# Substitutions in a minibinder against a DUF4254 protein

The starting design was a helical minibinder of 68 residues, set against a DUF4254 domain-containing protein from Alphaproteobacteria.

Target sequence: MPKDLFHVAPAATFLVANCTALDNAALLLGGPAAQKRLRKLVDELTTAPMLTRRHHRELDALEDLLSLRHVHDEDRIEAARFAAIDPCDPVVEDICMLLDGLQEARKQEIWLV

Starting binder sequence: SEEEEIIEALERIEANVPRFSESELRRLLRELVRMWANPASRPIRRELMLALQAISQELRRRARERAA

Co-folded model of the target and the binder:
């Protein structure tokens, strides 16, 4: 895999650099299914020469999860999981940093593409 | 400043969570989630998270009491 793939795709660089924190946040916010979906995306981005349309949809889904878009819908697992988070859990600060970083990396991606 | 005013409002919401009706809490939760998703909220995201957590935990507490 060429080194410049990660240099050219800021979102891919962000996900790889933060994969442990993202893994924890995805598990906490969306459960094992969200965690597995994130792990698959990270694996794909480490080997992809460029971001595909599907990769952008997966990044949208990750951003939606971090943006808490669905926690108001009590019929969804995200609402129950969000309500159960201990506000003193160090992952809470991670979620804030991860959302900011993902949005910034994706903003840089738009400029390059 | 506008940010200080928003932070003060968030703190008042957090402090008064037990006094809101359930429908008011659900409306506030939805509006604060929308604010959280907006990149303009970057400077106040920690204060937003605290208010969101307080609302979510109170709604969950009330649901447990009804089930008990």
């Amino acid at each position: 895999m060429p080194k410049d793939l990660f240099h050219v795709a800021p979102a891919a660089t962000f996900l790889v650099a933060n994969c442990t924190a993202l893994d924890n946040a995805a598990l906490l916010l969306g459960g094992p299914a969200a965690q597995k979906r994130l792990r698959k995306l990270v694996d794909e981005l480490t080997t992809a020469p460029m971001l595909t349309r599907r990769h952008h949809r997966e990044l949208d889904a990750l951003e939606d999860l971090l943006s808490l878009r669905h926690v108001h819908d009590e019929d969804r697992i995200e609402a129950a999981r969000f309500a159960a988070i201990d506000p003193c859990d160090p992952v809470v600060e991670d979620i804030c940093m991860l959302l900011d970083g993902l949005q910034e990396a994706r903003k840089q991606e738009i400029w390059l593409v | 400043s506008e940010e200080e005013e928003i932070i003060e409002a968030l703190e008042r919401i957090e402090a008064n969570v037990p006094r809101f009706s359930e429908s008011e809490l659900r409306r506030l939760l939805r509006e604060l989630v929308r604010m959280w998703a907006n990149p303009a909220s970057r400077p106040i995201r920690r204060e937003l998270m605290l208010a969101l957590q307080a609302i979510s935990q109170e709604l969950r507490r009330r649901a447990r009491e009804r089930a008990a």

The binder presented its second and third helices and the loop between them. On helix 2, R26, L29, R30 and V33 lay along the target loop carrying R69, H72 and E74, while W36 sat among target S67, L68, I95, C96 and L99. Binder R42 and R45 both formed salt bridges with target D100. Further along helix 3, M49, L52, Q53 and S56 gathered around target F82, and Q57 and R60 reached target I85 and A83, respectively.

Nothing was measured: every structure and outcome described here is a computed prediction.

## Q53→L

Swapping in Q53→L was predicted to give a much stronger binder than the starting design. On helix 3, the glutamine had rested against target F82 and P87. Leucine kept both neighbors and added target I85. Elsewhere, binder M49 gained target L68 and I95, and binder P39 met target Q103.

These neighbors of position 53 are nonpolar, so a hydrocarbon side chain probably suited them better than an amide, which gives up hydrogen bonds to water when buried. This mutant became the running best.

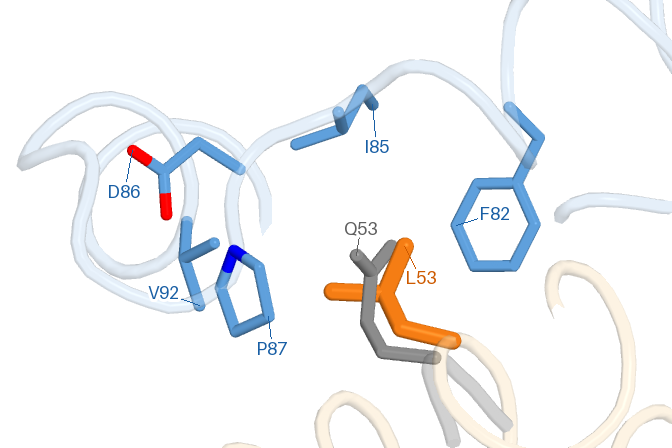
Q53→L, with the old side chain in gray, the new one in orange, and target F82, I85, D86, P87 and V92 in blue. Throughout, dashed lines are the polar contacts of just the one model drawn; the discussion ignores those that don't recur across predictions.

## L52→F

With L52→F in place, the binder was predicted to bind far worse. Leucine 52, on helix 3, had leaned against target F82. The mutant could not be placed reliably on the target, so its contacts were unknown. Two aromatic rings can pack well together, but this spot may have lacked room for a broad, rigid side chain. Leucine stayed.

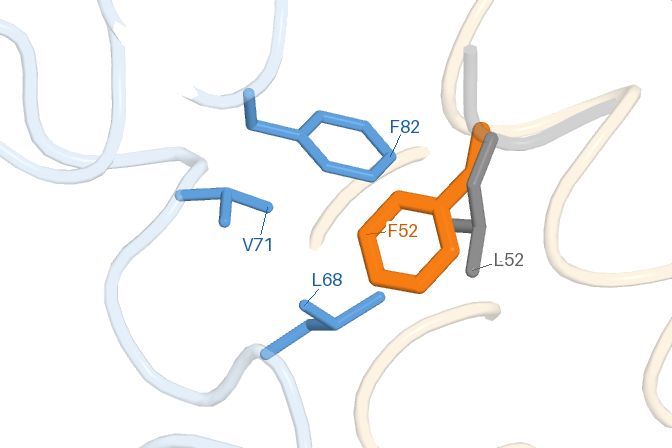
L52→F beside target L68, V71 and F82.

## R26→A

There was reason to expect that R26→A made binding neither stronger nor weaker. The arginine on helix 2 had formed a salt bridge with target E74, whereas alanine made no consistent contact. Binder R46 also lost the packing against target E93 that it had in the running best. Salt bridges open to water often contribute little, which may explain the tolerance. The substitution was not carried forward.

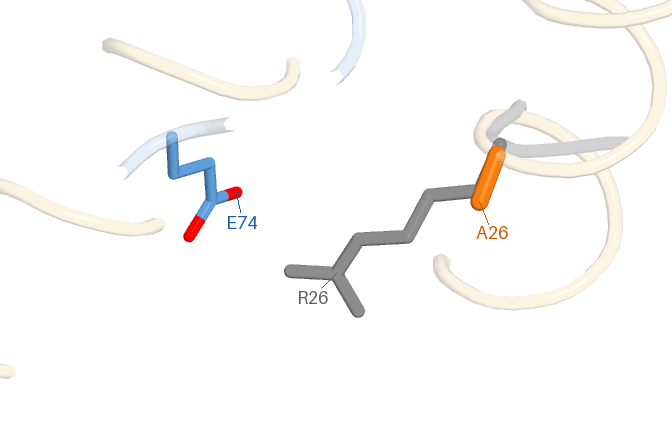
R26→A with target E74.

## R45→H

Given R45→H, the model expected greatly diminished binding. From helix 3, the arginine had lain across target C96 and L99, formed a salt bridge with target D100 and hydrogen-bonded to target Q103. No dependable bound arrangement emerged with histidine. Being shorter and mostly uncharged at neutral pH, it probably could not provide the same combination of reach, packing and charge. Arginine was retained.

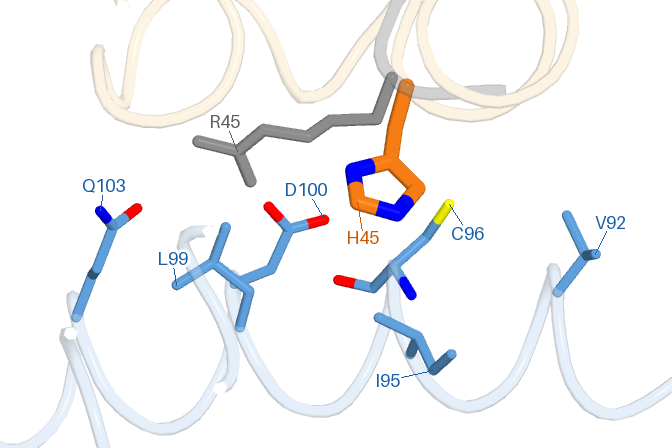
R45→H, overlaid on the earlier design's pose, near target C96, L99, D100 and Q103.

## R42→Y

Against the running best, R42→Y was predicted to leave binding essentially unchanged. This loop arginine had formed salt bridges with target D100 and E104. Tyrosine lost both, although it still rested against D100. The charge at binder position 42 therefore seemed dispensable, perhaps because binder R45 could still pair with target D100. The running best stayed as it was.

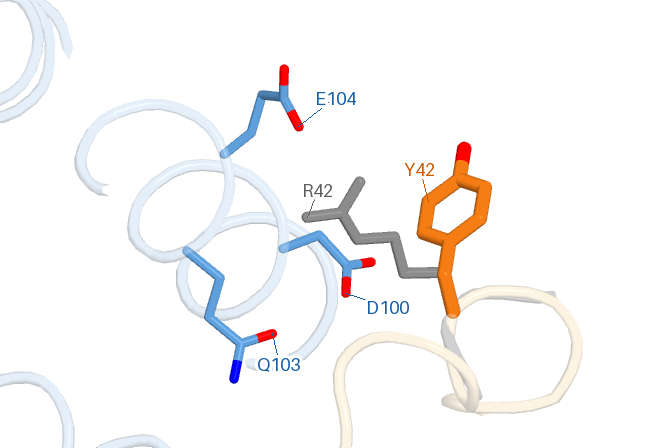
R42→Y beside target D100, Q103 and E104.

## A37→I

According to the model, A37→I likely diminished binding. The alanine on helix 2 had hydrogen-bonded through its backbone to target Q103. Isoleucine preserved that bond and added packing against target S67, while binder W36 gained a hydrogen bond to the backbone of that serine.

These gains did not explain the poorer result, a reminder that extra contacts need not improve a design. Alanine was kept.

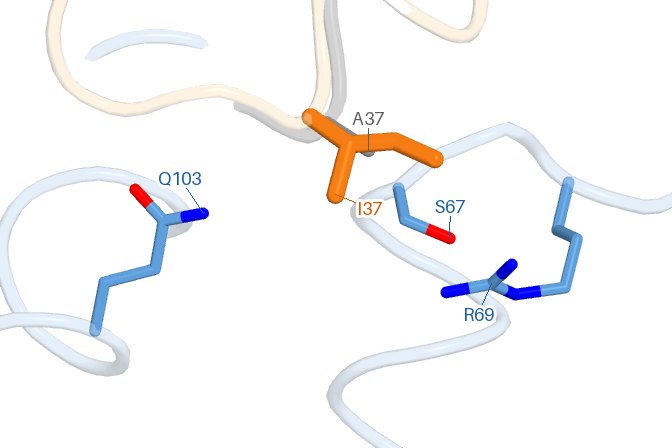
A37→I with target S67, R69 and Q103.

## P39→S

Swapping in P39→S left a much weaker binder in the prediction. The proline, in the loop between helices 2 and 3, had touched target Q103, but serine found no lasting partner. Nearby, binder R42 shifted its packing from target D100 to M97. Because proline restricts the backbone, its removal may have altered the loop's shape as well as costing a contact. The mutant was set aside.

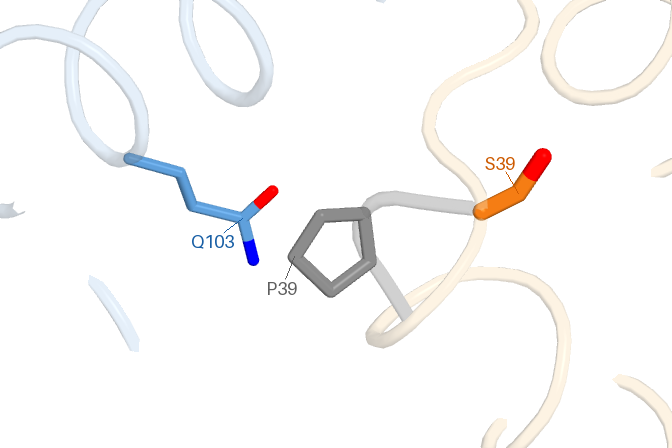
P39→S next to target Q103.

## R60→Y

With R60→Y in place, the modelled binder plausibly held the target about as well as before. The arginine on helix 3 had contacted target A80 and A83. Tyrosine kept both, reached target A79 and hydrogen-bonded to the backbone of target A80. Extra contact at this end of the interface apparently counted for little, and the substitution was not adopted.

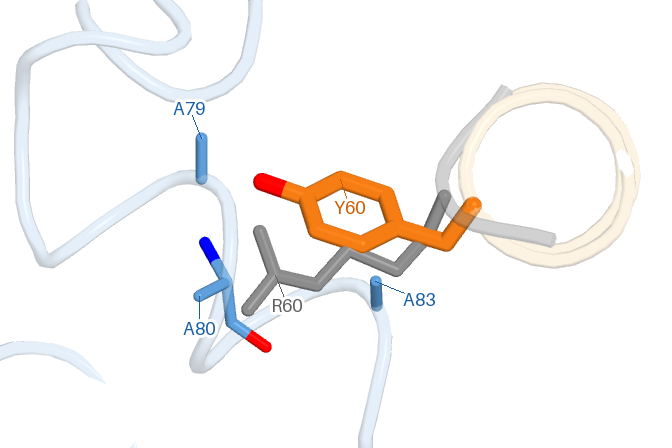
R60→Y beside target A79, A80 and A83.

## L52→A

There was reason to expect weaker binding from L52→A. Alanine still touched target F82, as leucine had, while binder R46 lost its packing against target E93. A lone methyl group presumably covered the target ring less fully. Together with the phenylalanine mutant, this suggested that position 52 needed a side chain of intermediate size, and leucine remained.

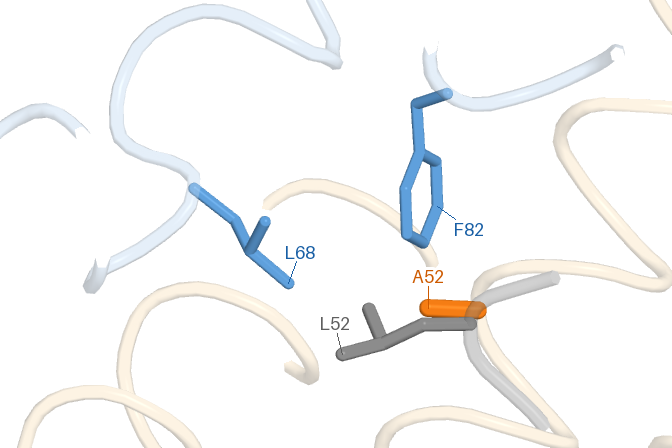
L52→A with target L68 and F82.

## L53→Y

Given L53→Y, binding was expected to fall sharply. Leucine had fitted against target F82, I85 and P87, whereas the tyrosine mutant had no trustworthy placement. Tyrosine brings both a large ring and a polar hydroxyl. Since leucine had also outperformed glutamine, the patch seemed to prefer a compact, nonpolar partner. The running best kept L53.

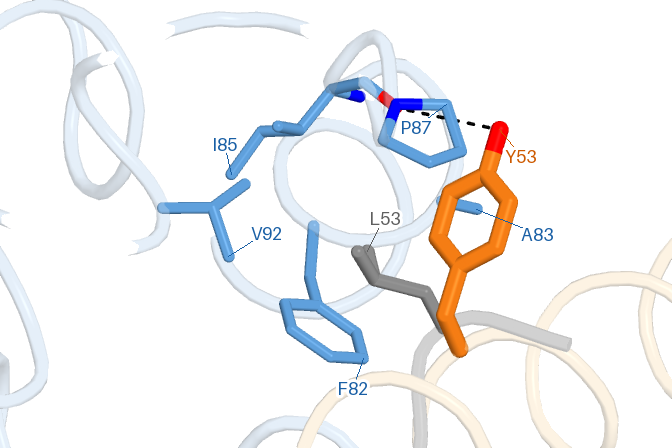
L53→Y among target F82, A83, I85, P87 and V92.

## L52→W

Against the running best, L52→W was predicted to make a far poorer binder. Leucine had packed against target F82, but with tryptophan the model did not settle on a convincing complex. The result echoed the phenylalanine mutant and strengthened the inference that large rings fit badly at position 52. Tryptophan was not carried forward.

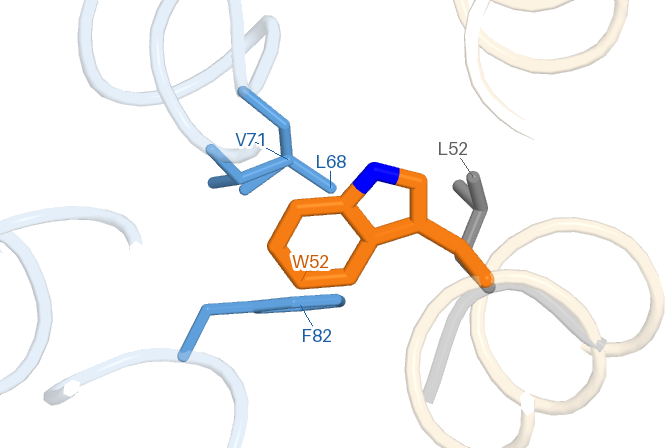
L52→W, overlaid on the earlier design's pose, near target L68, V71 and F82.

## L29→S

By the model's account, L29→S likely diminished binding a great deal. The leucine on helix 2 had lain against target V71 and H72, while serine only grazed H72. Binder R26 gained a hydrogen bond to the backbone of that histidine, but binder P39 parted from target Q103, and binder R46 lost both its packing and its salt bridge with target E93.

Such scattered losses suggested that leucine's bulk helped seat the binder as a whole. L29 stayed.

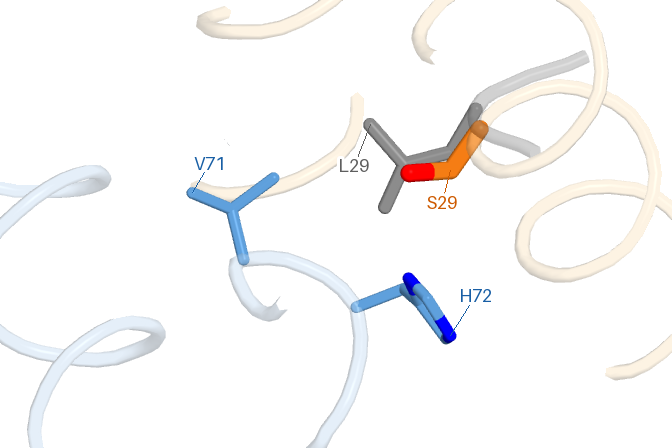
L29→S beside target V71 and H72.

## L29→E

Swapping in L29→E was predicted to weaken the binder. Glutamate kept leucine's contact with target H72 but not with target V71. Binder R30 also came away from target H72, and binder M49 from target L68.

Glutamate's longer side chain may have preserved some packing, which would fit a milder penalty than serine's, but its charged tip is a poor partner for valine. Leucine was again retained.

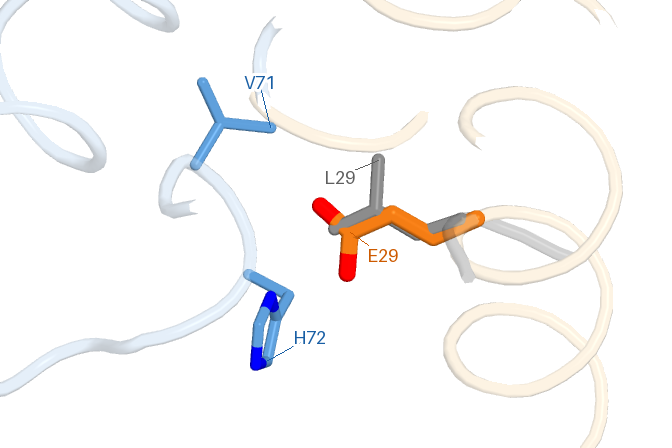
L29→E with target V71 and H72.

## R60→K

With R60→K in place, predicted binding was much the same. Lysine preserved the positive charge and the contact with target A83, but no longer reached target A80. Neither gaining contacts with tyrosine nor losing one with lysine had made a clear difference, so position 60 appeared permissive. The running best kept its arginine.

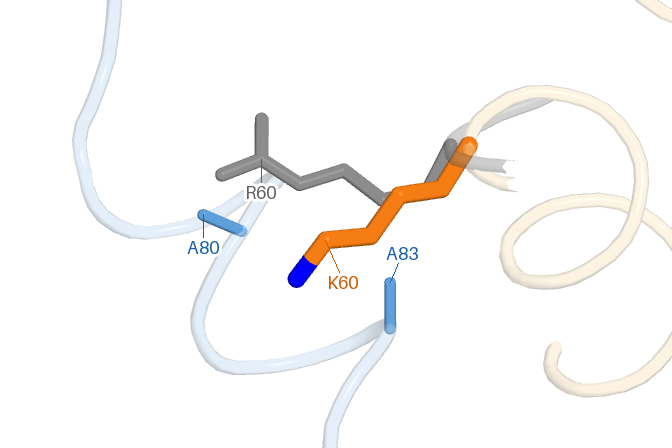
R60→K next to target A80 and A83.

## L52→Q

There was reason to expect that L52→Q made binding much weaker. Like leucine, glutamine lay against target F82, although binder P39 lost touch with target Q103. The two side chains are similar in size, so polarity was the likelier problem: an amide may have been costly to bury against the target ring. Position 52 thus appeared sensitive to chemistry as well as bulk, and it remained leucine.

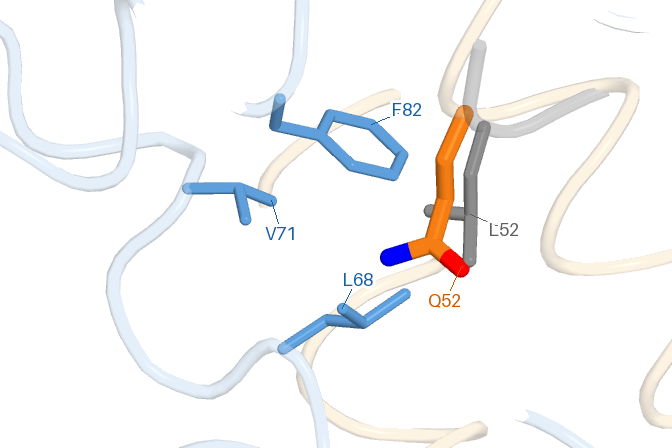
L52→Q among target L68, V71 and F82.

## R45→G

Given R45→G, the model expected a severe loss of binding. Glycine removed the whole side chain that had engaged target C96, L99, D100 and Q103, and the mutant's position on the target was left uncertain. Glycine also tends to destabilize helices. Histidine had fared very poorly too, however, so the loss of arginine's interactions was the simplest shared explanation. R45 stayed.

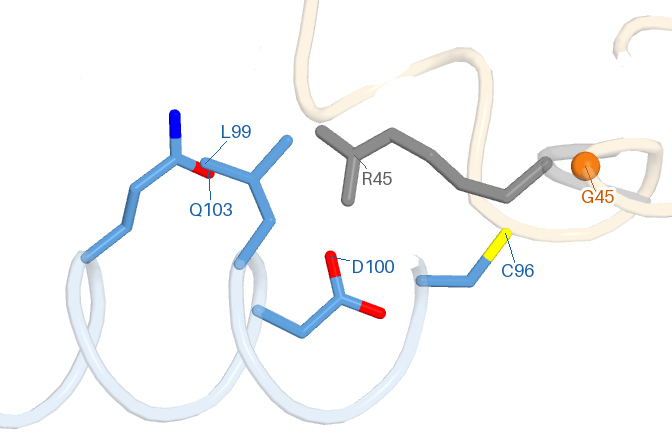
R45→G with target C96, L99, D100 and Q103.

## R46→E

Compared with the running best, R46→E was predicted to leave a much poorer binder. The arginine on helix 3 had packed against target E93 and formed a salt bridge with it. The mutant gave no reliable complex to inspect. Reversing the charge could have turned attraction into repulsion along an acidic target helix that also carries D100 and E104. The substitution was dropped.

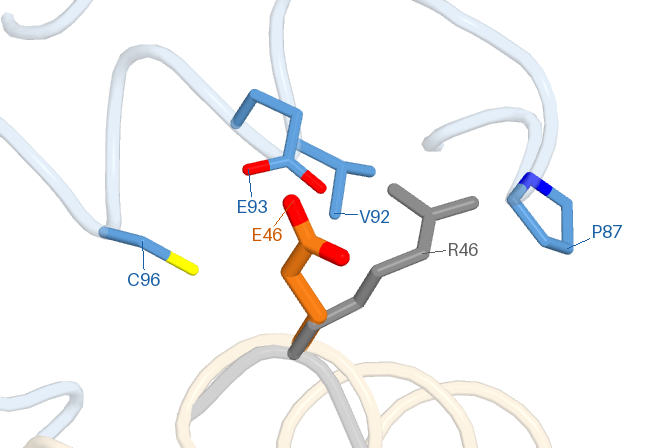
R46→E, overlaid on the earlier design's pose, near target P87, V92, E93 and C96.

## Q57→I

From what the model showed, Q57→I likely had little effect on binding. The glutamine on helix 3 had touched target A83 and hydrogen-bonded to the backbone of target A83 and I85. Isoleucine gave up those bonds and packed against target A83 and P87. The new packing may have offset the loss, or the bonds may have been worth little. Glutamine was kept.

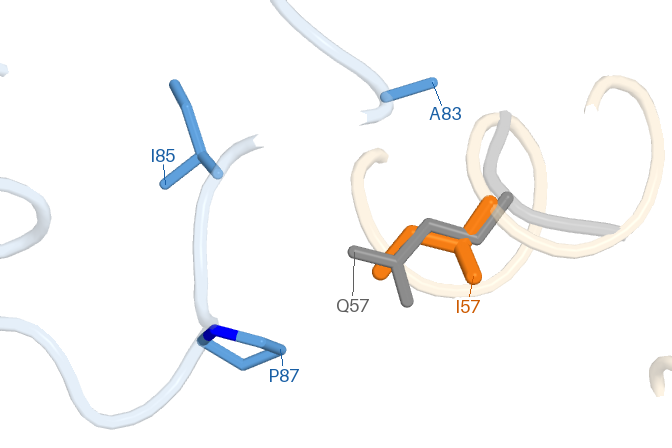
Q57→I beside target A83, I85 and P87.

## M49→F

Swapping in M49→F was predicted to yield a stronger binder. The methionine on helix 3 had sat among target L68, F82, V92 and I95. Phenylalanine kept all of them and added target I85. Binder R45 also gained packing against target D100, and binder L53 against target A83.

This hydrophobic pocket apparently had room for a ring, which may have filled it more completely than flexible methionine. The mutant became the running best.

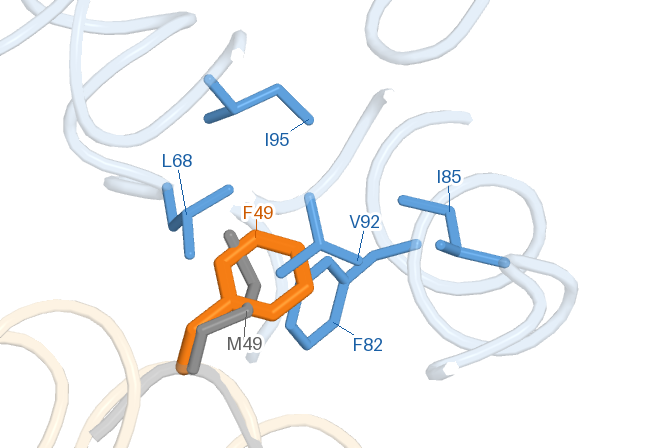
M49→F among target L68, F82, I85, V92 and I95.

## The design with Q53→L and M49→F

The best design overall carried Q53→L and M49→F. It was predicted to bind far better than the starting design, and its interface was modelled with confidence.

Final binder sequence: SEEEEIIEALERIEANVPRFSESELRRLLRELVRMWANPASRPIRRELFLALLAISQELRRRARERAA

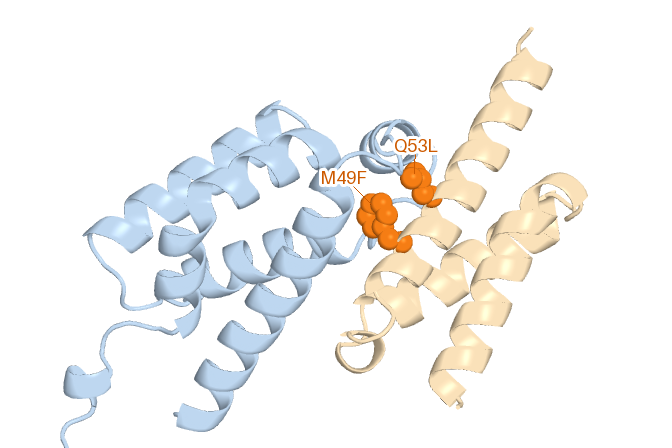
The whole final complex, with the target in pale blue, the binder in pale orange, and the side chains from Q53→L and M49→F as orange spheres.

## What this target wants from a binder

The predictions favored closely fitted nonpolar side chains around target F82: phenylalanine at binder position 49 and leucine at 52 and 53. The aromatic ring that helped at 49 was no general recipe, since rings at 52 and 53 were strongly disfavored. Glutamine was far inferior to leucine at both, and alanine also fell short at 52.

Along the target's acidic helix, the predictions favored arginine at binder position 45 and argued against glutamate at 46, although the contact between binder R46 and target E93 was not evident in the final complex. They also favored binder L29 against the target loop at H72, a small alanine at 37 and proline at 39. Binder W36 remained well packed, but its contribution was never tested by substitution.

Binder positions 26, 42, 57 and 60 tolerated the substitutions tried, without benefit. The predicted gains came from better filling of the target's hydrophobic surface while binder L29, P39, R45 and L52 stayed in place.